# Mutating a minibinder against cytidylate kinase

The target is cytidylate kinase from the TACK group of archaea.

Target sequence: METLRLVVAVSGTPGSGKTTYARFIAERYNLRYVSSGSLFREMAKKLGVDLIRLHSMAEENEDIDRAVDSRAIEEAKKGNVVIEGHLAVWLLKDIADVKVIFDAPLEVRARRIAQRESIPLEKALEEIKIREKSNYERARRYYNLDIRDYTVADLVVNTYPLDVEAVKSVVAAFIDGYLRARMRIGV

Starting binder sequence: QIEFDSKDAILTWPTFSGGIAQVFEIDDKKYLVFIDKDGKIAKVYQFDNGKVYKLKDNEWVRQQ

The predicted pose of the binder on its target:
């Protein structure tokens, strides 16, 4: 029987780099890695629909998003996992041991997405705005959650002034500190 | 008339309502079935060649 477990919730704005850091956390602390995006893609694949169509259905049918969210919560309850998703920090506020939000200025995030996906900057900016509005409205409608309220997080990182290795160091220092503090309390 | 046997599901996930969501493949069509906590079917979607239908009053209604 394990006496210690670690559940980390990771959220962030589109283009903030949250996936990079969620995977780093999973690797560093030997945790399973689950993302709401990967669960959504699993459902789309099983249904034989493209991801855009399933997203459109989810905007009109709360059952789809709620099933994905329920599966993410189920995975979090199993322990020793990083759960990454736009709503993860808020949905898991009472389950996760550590809650981290990654952010960056809108212009920075749009440039990162435009380069990564090889699309015009204006298109990347429009897609970010649509996704953020959609996520905000669903969180309020389905769960009465405000995903612009960062006070639920244990750590919020603005990734723009830091390179990837620096952000990893900040995140590791926080989680290591948390684990040391918890060990002293658990004694 | 289509029968959904839980043993044939290719995906089974929990829902917030205490039920489950299941995916089936029957006759080259996919079905997303929401089953309530009492085991009764609450909603059914059919996916056929990129088109989506919802079962309403024993009829398949095209969803846009």
């Amino acid at each position: 029987m394990e006496t210690l477990r670690l559940v980390v919730a990771v959220s962030g704005t589109p283009g903030s780099g949250k996936t990079t850091y969620a995977r780093f956390i999973a690797e560093r602390y030997n945790l399973r890695y689950v993302s709401s995006g990967s669960l959504f893609r699993e459902m789309a694949k099983k249904l034989g629909v493209d991801l855009i169509r399933l997203h459109s259905m989810a905007e009109e049918n709360e059952d789809i998003d709620r099933a994905v969210d329920s599966r993410a919560i189920e995975e979090a309850k199993k322990g020793n996992v990083v759960i990454e998703g736009h709503l993860a920090v808020w949905l898991l506020k009472d389950i996760a041991d550590v809650k981290v939000i990654f952010d960056a200025p809108l212009e920075v995030r749009a440039r990162r997405i435009a380069q990564r996906e090889s699309i015009p900057l204006e298109k990347a900016l429009e897609e970010i705005k649509i996704r953020e509005k959609s996520n905000y409205e669903r969180a309020r409608r389905y769960y009465n959650l405000d995903i612009r309220d960062y006070t639920v997080a244990d750590l919020v990182v603005n990734t723009y002034p830091l390179d990837v290795e620096a952000v990893k160091s900040v995140v590791a220092a926080f989680i290591d500190g948390y684990l040391r503090a918890r060990m002293r309390i658990g004694v | 008339q289509i029968e959904f046997d839980s043993k044939d599901a290719i995906l089974t996930w929990p829902t917030f309502s205490g039920g489950i969501a299941q995916v089936f493949e029957i006759d080259d069509k996919k079905y997303l079935v929401f089953i309530d906590k009492d085991g009764k079917i609450a909603k059914v979607y059919q996916f056929d060649n990129g088109k989506v239908y919802k079962l309403k009053d024993n009829e398949w209604v095209r969803q846009q």

All structures and binding outcomes here are computed predictions, not measurements.

## Trial 1: Phe16

Binder loop residue Phe16 rests against the target's Arg66, Asp69, Ile73 and Tyr143, and its backbone hydrogen-bonds to Ser70. What happens to binding if Phe16 is mutated to Pro?

Result: Predicted binding increases, and this becomes the working design. Pro16 touches only target Arg66, so contacts do not explain the gain. The aromatic ring appears dispensable.

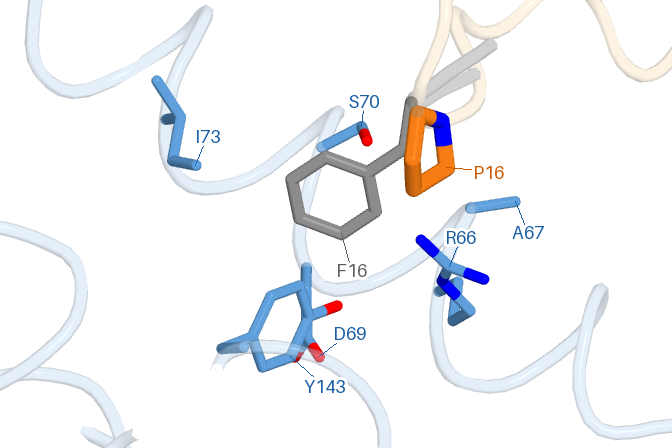
Phe16 to Pro near target Arg66, Ser70 and Tyr143, with the old side chain gray, the new one orange and target residues blue. Only one of the repeated predictions is pictured each time, with dashes for its possible hydrogen bonds; the text counts only contacts that most of the models share.

## Trial 2: Gly19 and Gln63

Neither the binder's Gly19, in strand 2, nor its loop residue Gln63 touches the target steadily. Do Gly19 to Thr and Gln63 to Trp together strengthen or weaken binding?

Result: They are predicted to weaken it greatly, and both are dropped. Thr19 meets target Asp63, while Trp63 lies against target Arg53, Ser56, Met57 and Glu60. However, binder Ile10 and Pro14 lose packing, so the new contacts may come at the expense of strand 1.

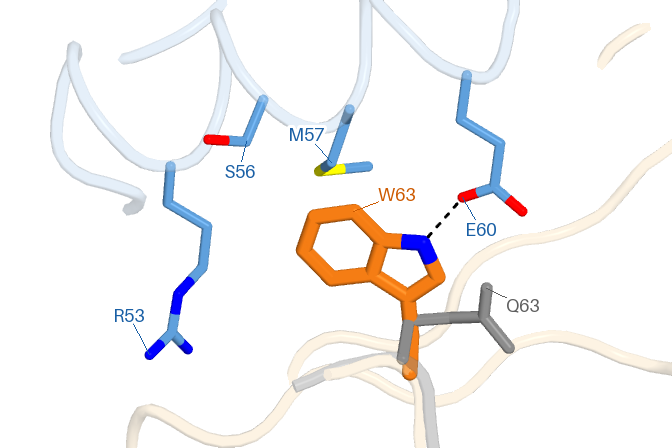
Gln63 to Trp beside target Arg53, Ser56, Met57 and Glu60.

## Trial 3: Lys30

Binder Lys30, in strand 3, hydrogen-bonds to the backbone of target Lys46 and leans on Leu47. True or false: Lys30 to Pro would boost affinity.

Result: False; predicted affinity falls sharply, no reliable binding arrangement emerges, and Lys30 stays. Proline cannot donate that hydrogen bond and probably distorts the strand too.

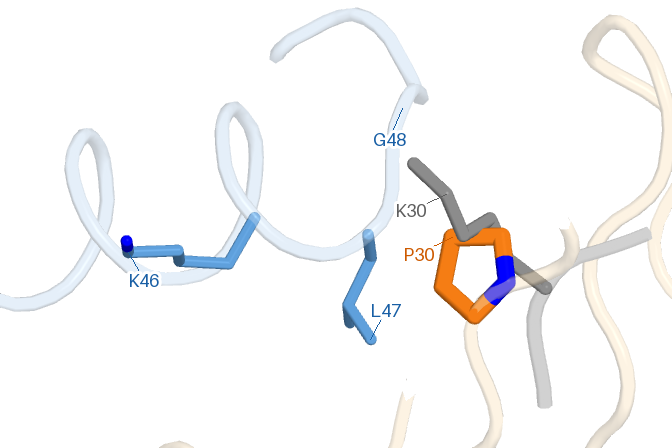
Lys30 to Pro beside target Lys46, Leu47 and Gly48.

## Trial 4: Leu11 and Ala21

Binder Leu11, in strand 1, touches target Lys46, while Ala21, in strand 2, only grazes target Ala67. How does binding respond to Leu11 to Asp plus Ala21 to Leu?

Result: Predicted binding increases, and both mutations join the working design. Asp11 still touches Lys46 and adds a salt bridge to target Arg71. Leu21 reaches target Asp63, Ile64 and Ala67, and binder Thr12 gains a backbone hydrogen bond to Arg71. Charge pairing, fuller packing or both could be responsible.

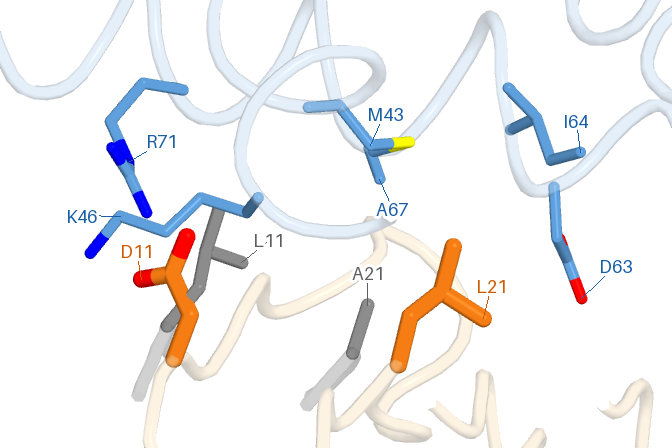
Ala21 to Leu and Leu11 to Asp among target Lys46, Asp63, Ile64, Ala67 and Arg71.

## Trial 5: Pro14

Binder Pro14, in strand 1, now just brushes the target's Ala67, Ser70 and Glu74. Does Pro14 to Tyr strengthen or weaken binding?

Result: It is predicted to strengthen it, and Tyr14 is carried forward. Its backbone hydrogen-bonds to target Ser70, while its ring finds no steady partner. Removing proline's constraint may let the strand settle better against the helix.

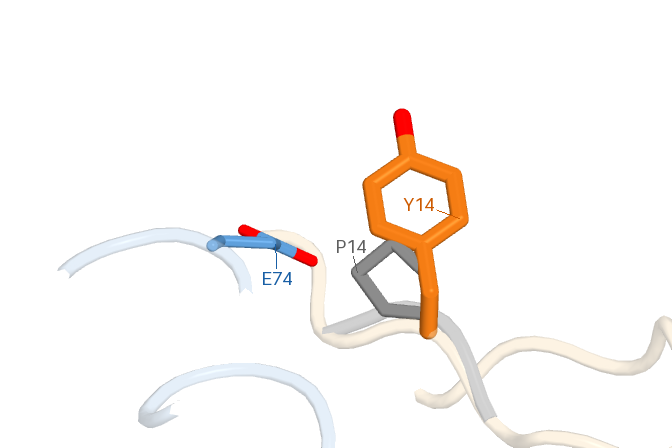
Pro14 to Tyr near target Glu74.

## Trial 6: Pro16

Binder Pro16 touches only target Arg66. True or false: Pro16 to Met would raise affinity.

Result: False; predicted affinity stays about level, and Pro16 remains. Met16 reaches target Asp69, Ser70, Ile73 and Tyr143, while binder Val23 slips off target Lys46. As with phenylalanine, covering this patch seems to offer little.

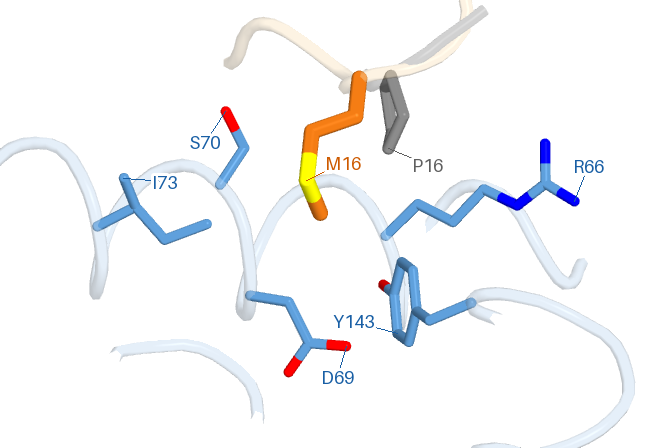
Pro16 to Met near target Arg66, Asp69, Ser70, Ile73 and Tyr143.

## Trial 7: Asp11, Lys30 and Phe34

Binder Asp11 pairs with target Arg71, and Lys30 bonds to the backbone of target Lys46. Phe34, in strand 3, covers target Asn61, Asp63 and Ile64. What happens to binding with Asp11 to Pro, Lys30 to His and Phe34 to Ser?

Result: Predicted binding decreases steeply, with no dependable model of the complex, and the set is discarded. A negative charge, a long hydrogen-bond donor and an aromatic ring disappear together, so the blame cannot be divided.

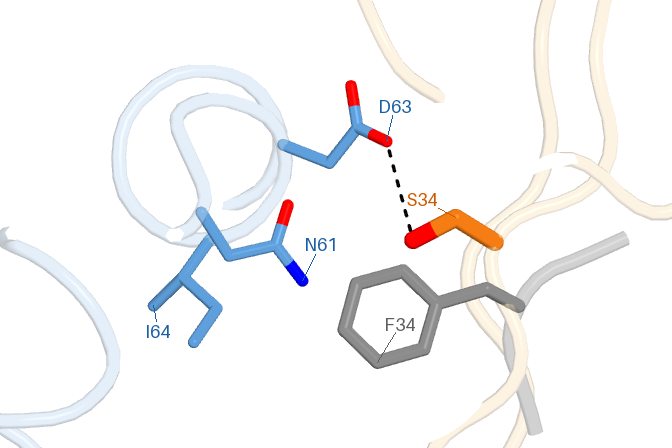
Phe34 to Ser beside target Asn61, Asp63 and Ile64.

## Trial 8: Asp11

Besides bridging to target Arg71, binder Asp11 touches Lys46 and sits near the like-charged Glu42. Does Asp11 to Glu strengthen or weaken binding?

Result: It is predicted to weaken it greatly, so Asp11 stays. Glu11 keeps the same partners, and only binder Val23's contact with Lys46 is lost, which hardly explains the drop. The longer side chain may fit poorly among these charges.

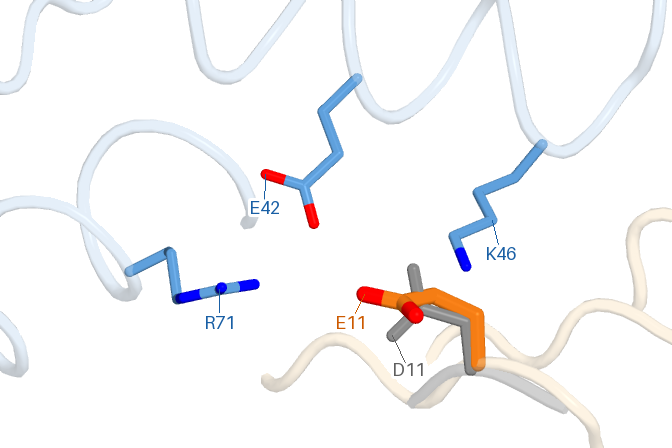
Asp11 to Glu among target Glu42, Lys46 and Arg71.

## Trial 9: Pro16, Gly19 and Gln63

Binder Pro16 rests on target Arg66, Gly19 has no steady partner, and Gln63 skims target Arg53. True or false: combining Pro16 to Ser, Gly19 to Thr and Gln63 to Trp would boost affinity.

Result: True, predicted affinity goes up, and all three enter the working design. Ser16 makes little contact, but Thr19 and binder Ser17 hydrogen-bond to target Asp63. Trp63 spreads over target Arg53, Ser56, Met57 and Glu60, hydrogen-bonding to the last.

Two of these mutations fare badly in Trial 2. A more flexible loop may now let both hydroxyls reach the carboxylate, although the mutations kept from Trials 4 and 5 could also explain the reversal.

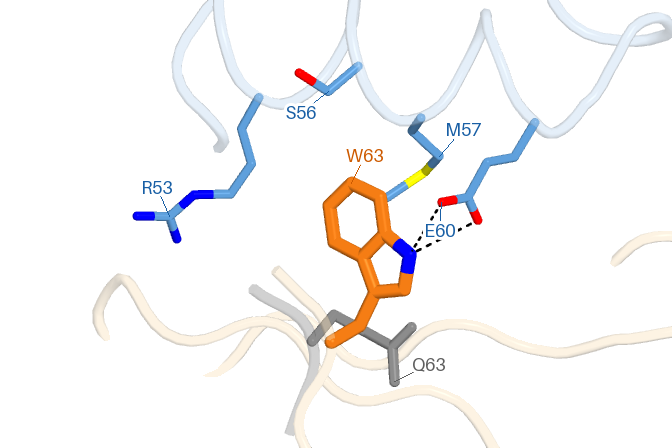
Gln63 to Trp beside target Arg53, Ser56, Met57 and Glu60.

## Trial 10: Ile10, Ser17 and Leu21

Binder Ile10, in strand 1, grazes target Lys46. Loop residue Ser17 bonds to target Asp63 and touches Arg66, while Leu21 sits against target Asp63 and Ile64. What do Ile10 to Arg, Ser17 to Met and Leu21 to Lys do to binding?

Result: Predicted binding drops heavily, no credible placement is found, and none is kept. Possible causes include losing the serine hydroxyl, putting a charge against hydrophobic Ile64, and bringing arginine near positive Lys46.

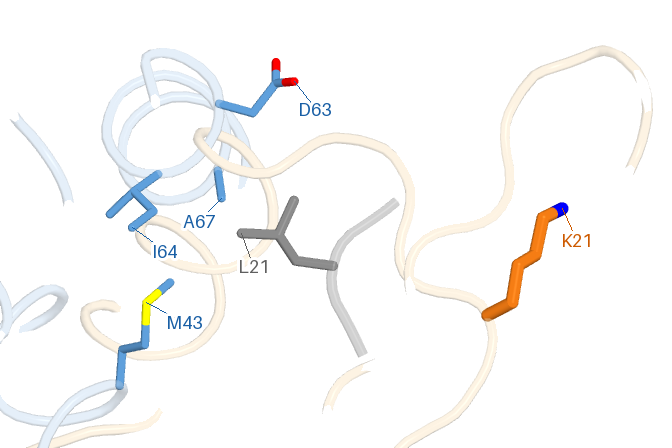
Leu21 to Lys, overlaid on the earlier design's pose, near target Met43, Asp63, Ile64 and Ala67.

## Trial 11: Phe34 and Val52

Binder Phe34 covers target Asn61, Asp63 and Ile64, and Val52, in strand 5, touches target Arg53. Do Phe34 to Leu and Val52 to Thr strengthen or weaken binding?

Result: They are predicted to weaken it, and both are set aside. Leu34 reaches only Asn61. Thr52 gains a hydrogen bond to Arg53, but binder Gly50 loses its own. Either the reduced packing or that exchange could be costly.

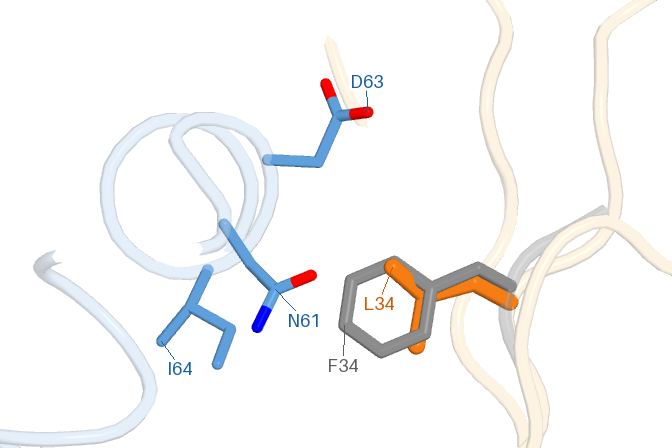
Phe34 to Leu beside target Asn61, Asp63 and Ile64.

## Trial 12: Phe47

Binder Phe47, in strand 4, lies on the target's hydrophobic Leu47, Val49 and Met57. True or false: Phe47 to Thr would improve affinity.

Result: False; predicted affinity is essentially unchanged, and Phe47 stays. Thr47 gives up Met57 but keeps the other partners and hydrogen-bonds to the backbone of target Leu47. That bond may offset the lost packing.

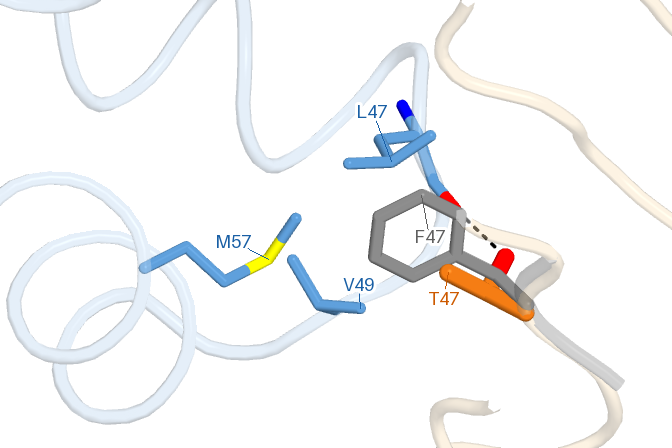
Phe47 to Thr beside target Leu47, Val49 and Met57.

## Trial 13: Leu32

Binder Leu32, in strand 3, nestles against target Leu47. What happens to binding with Leu32 to Arg?

Result: Predicted binding decreases sharply, leaving the binder's position uncertain, and Leu32 is retained. Arginine probably forces a bulky, charged group into a hydrophobic contact, where shedding water is costly.

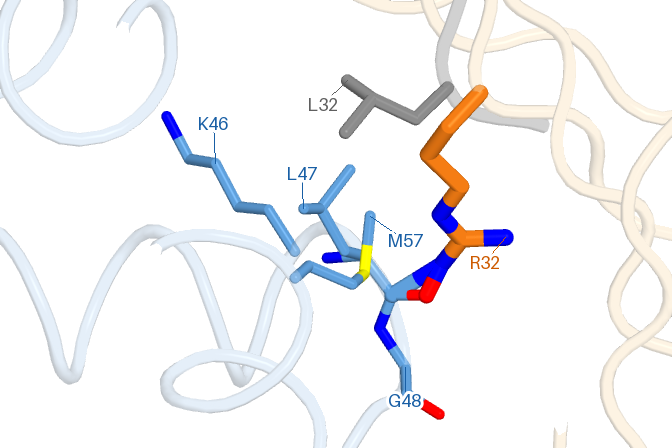
Leu32 to Arg near target Lys46, Leu47, Gly48 and Met57.

## Trial 14: Val23 and Phe34

Binder Val23, in strand 2, touches target Leu47, and Phe34 covers target Asn61, Asp63 and Ile64. Do Val23 to Ile and Phe34 to Leu strengthen or weaken binding?

Result: Neither; predicted binding stays about the same, as does the working design. Ile23 keeps Leu47, Leu34 again reaches only Asn61, and binder Trp13 regains target Leu39. This points toward Thr52 as the problem in Trial 11, unless Ile23 is compensating for Leu34 here.

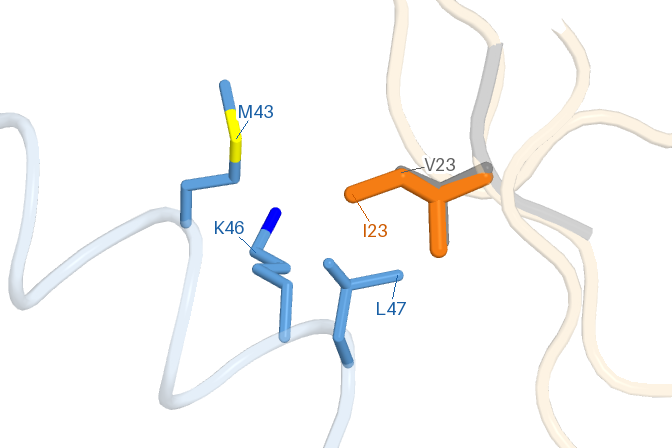
Val23 to Ile near target Met43, Lys46 and Leu47.

## Trial 15: Trp13 and Phe34

Binder Trp13, in strand 1, sits among target Met43, Ala67, Val68 and Arg71, while Phe34 covers target Asn61, Asp63 and Ile64. True or false: Trp13 to Gln with Phe34 to Ser would boost affinity.

Result: False; predicted affinity plunges, no convincing complex forms, and both mutations are rejected. Smaller polar side chains probably leave hydrophobic surface uncovered. Ser34 also appears in Trial 7, so the loss cannot be pinned on Gln13 alone.

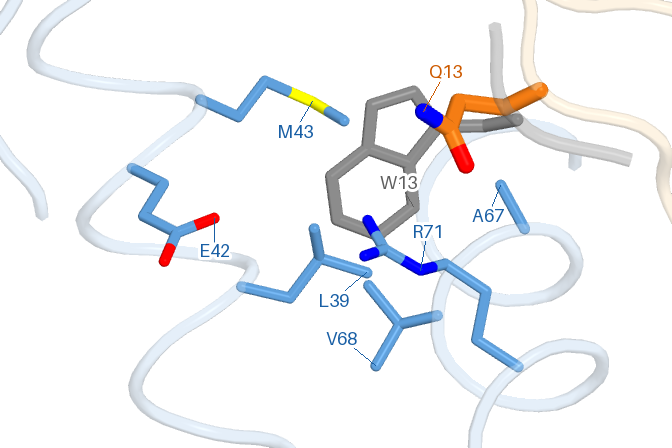
Trp13 to Gln among target Leu39, Met43, Ala67, Val68 and Arg71.

## Trial 16: Phe47 and Gly50

Binder Phe47 lies on target Leu47, Val49 and Met57, and the backbone of loop residue Gly50 hydrogen-bonds to target Arg53. How does binding respond to Phe47 to Leu plus Gly50 to Ala?

Result: Predicted binding decreases, and neither is adopted. The new leucine misses Met57, with no hydrogen bond like threonine's to compensate, while Ala50 keeps the Arg53 bond. Farther away, binder Asp11 and Thr12 both release target Arg71, suggesting that the binder shifts.

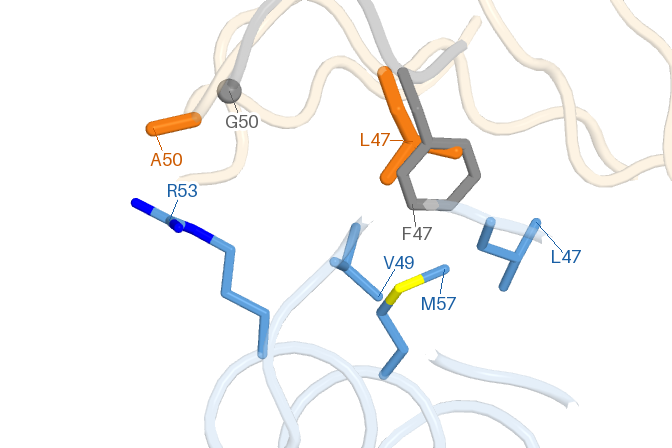
Phe47 to Leu and Gly50 to Ala near target Leu47, Val49, Arg53 and Met57.

## The final design

The best design comes from Trial 9 and is predicted to bind far better than the start, with a confidently modelled interface. It carries Leu11 to Asp, Pro14 to Tyr, Phe16 to Ser, Gly19 to Thr, Ala21 to Leu and Gln63 to Trp.

Final sequence: QIEFDSKDAIDTWYTSSGTILQVFEIDDKKYLVFIDKDGKIAKVYQFDNGKVYKLKDNEWVRWQ

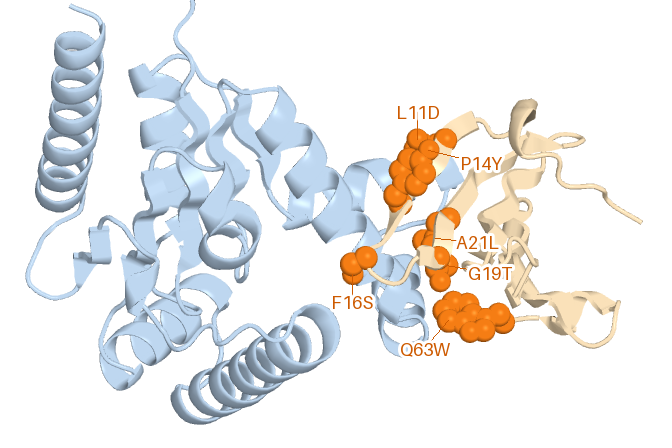
The final complex, with the target pale blue, the binder pale orange and side chains that differ from the start as orange spheres.

## What this target wants

The predictions favor a sheet that lays hydrophobic side chains against the target's helices. Binder Trp13 covers target Met43, Ala67 and Val68, Leu21 and Phe34 cover Ile64, and Val23, Leu32 and Phe47 gather around target Leu47. Threonine is tolerated at binder position 47, as is Ile23 paired with Leu34.

Around this core, they favor well-placed polar groups: a short Asp11 for target Arg71, hydroxyls at 17 and 19 for target Asp63, and Lys30 for the backbone of target Lys46. Binder backbone at 12, 14 and 50 bonds to target Arg71, Ser70 and Arg53. Trp63 extends the interface toward target Glu60, though it appears in an improvement only alongside other mutations.

The predictions argue against Glu11, Pro30 and Arg32, and, less directly, against combinations that make positions 13, 21 or 34 polar. Bulk at position 16 brings no predicted benefit, a reminder that added contact need not improve a design.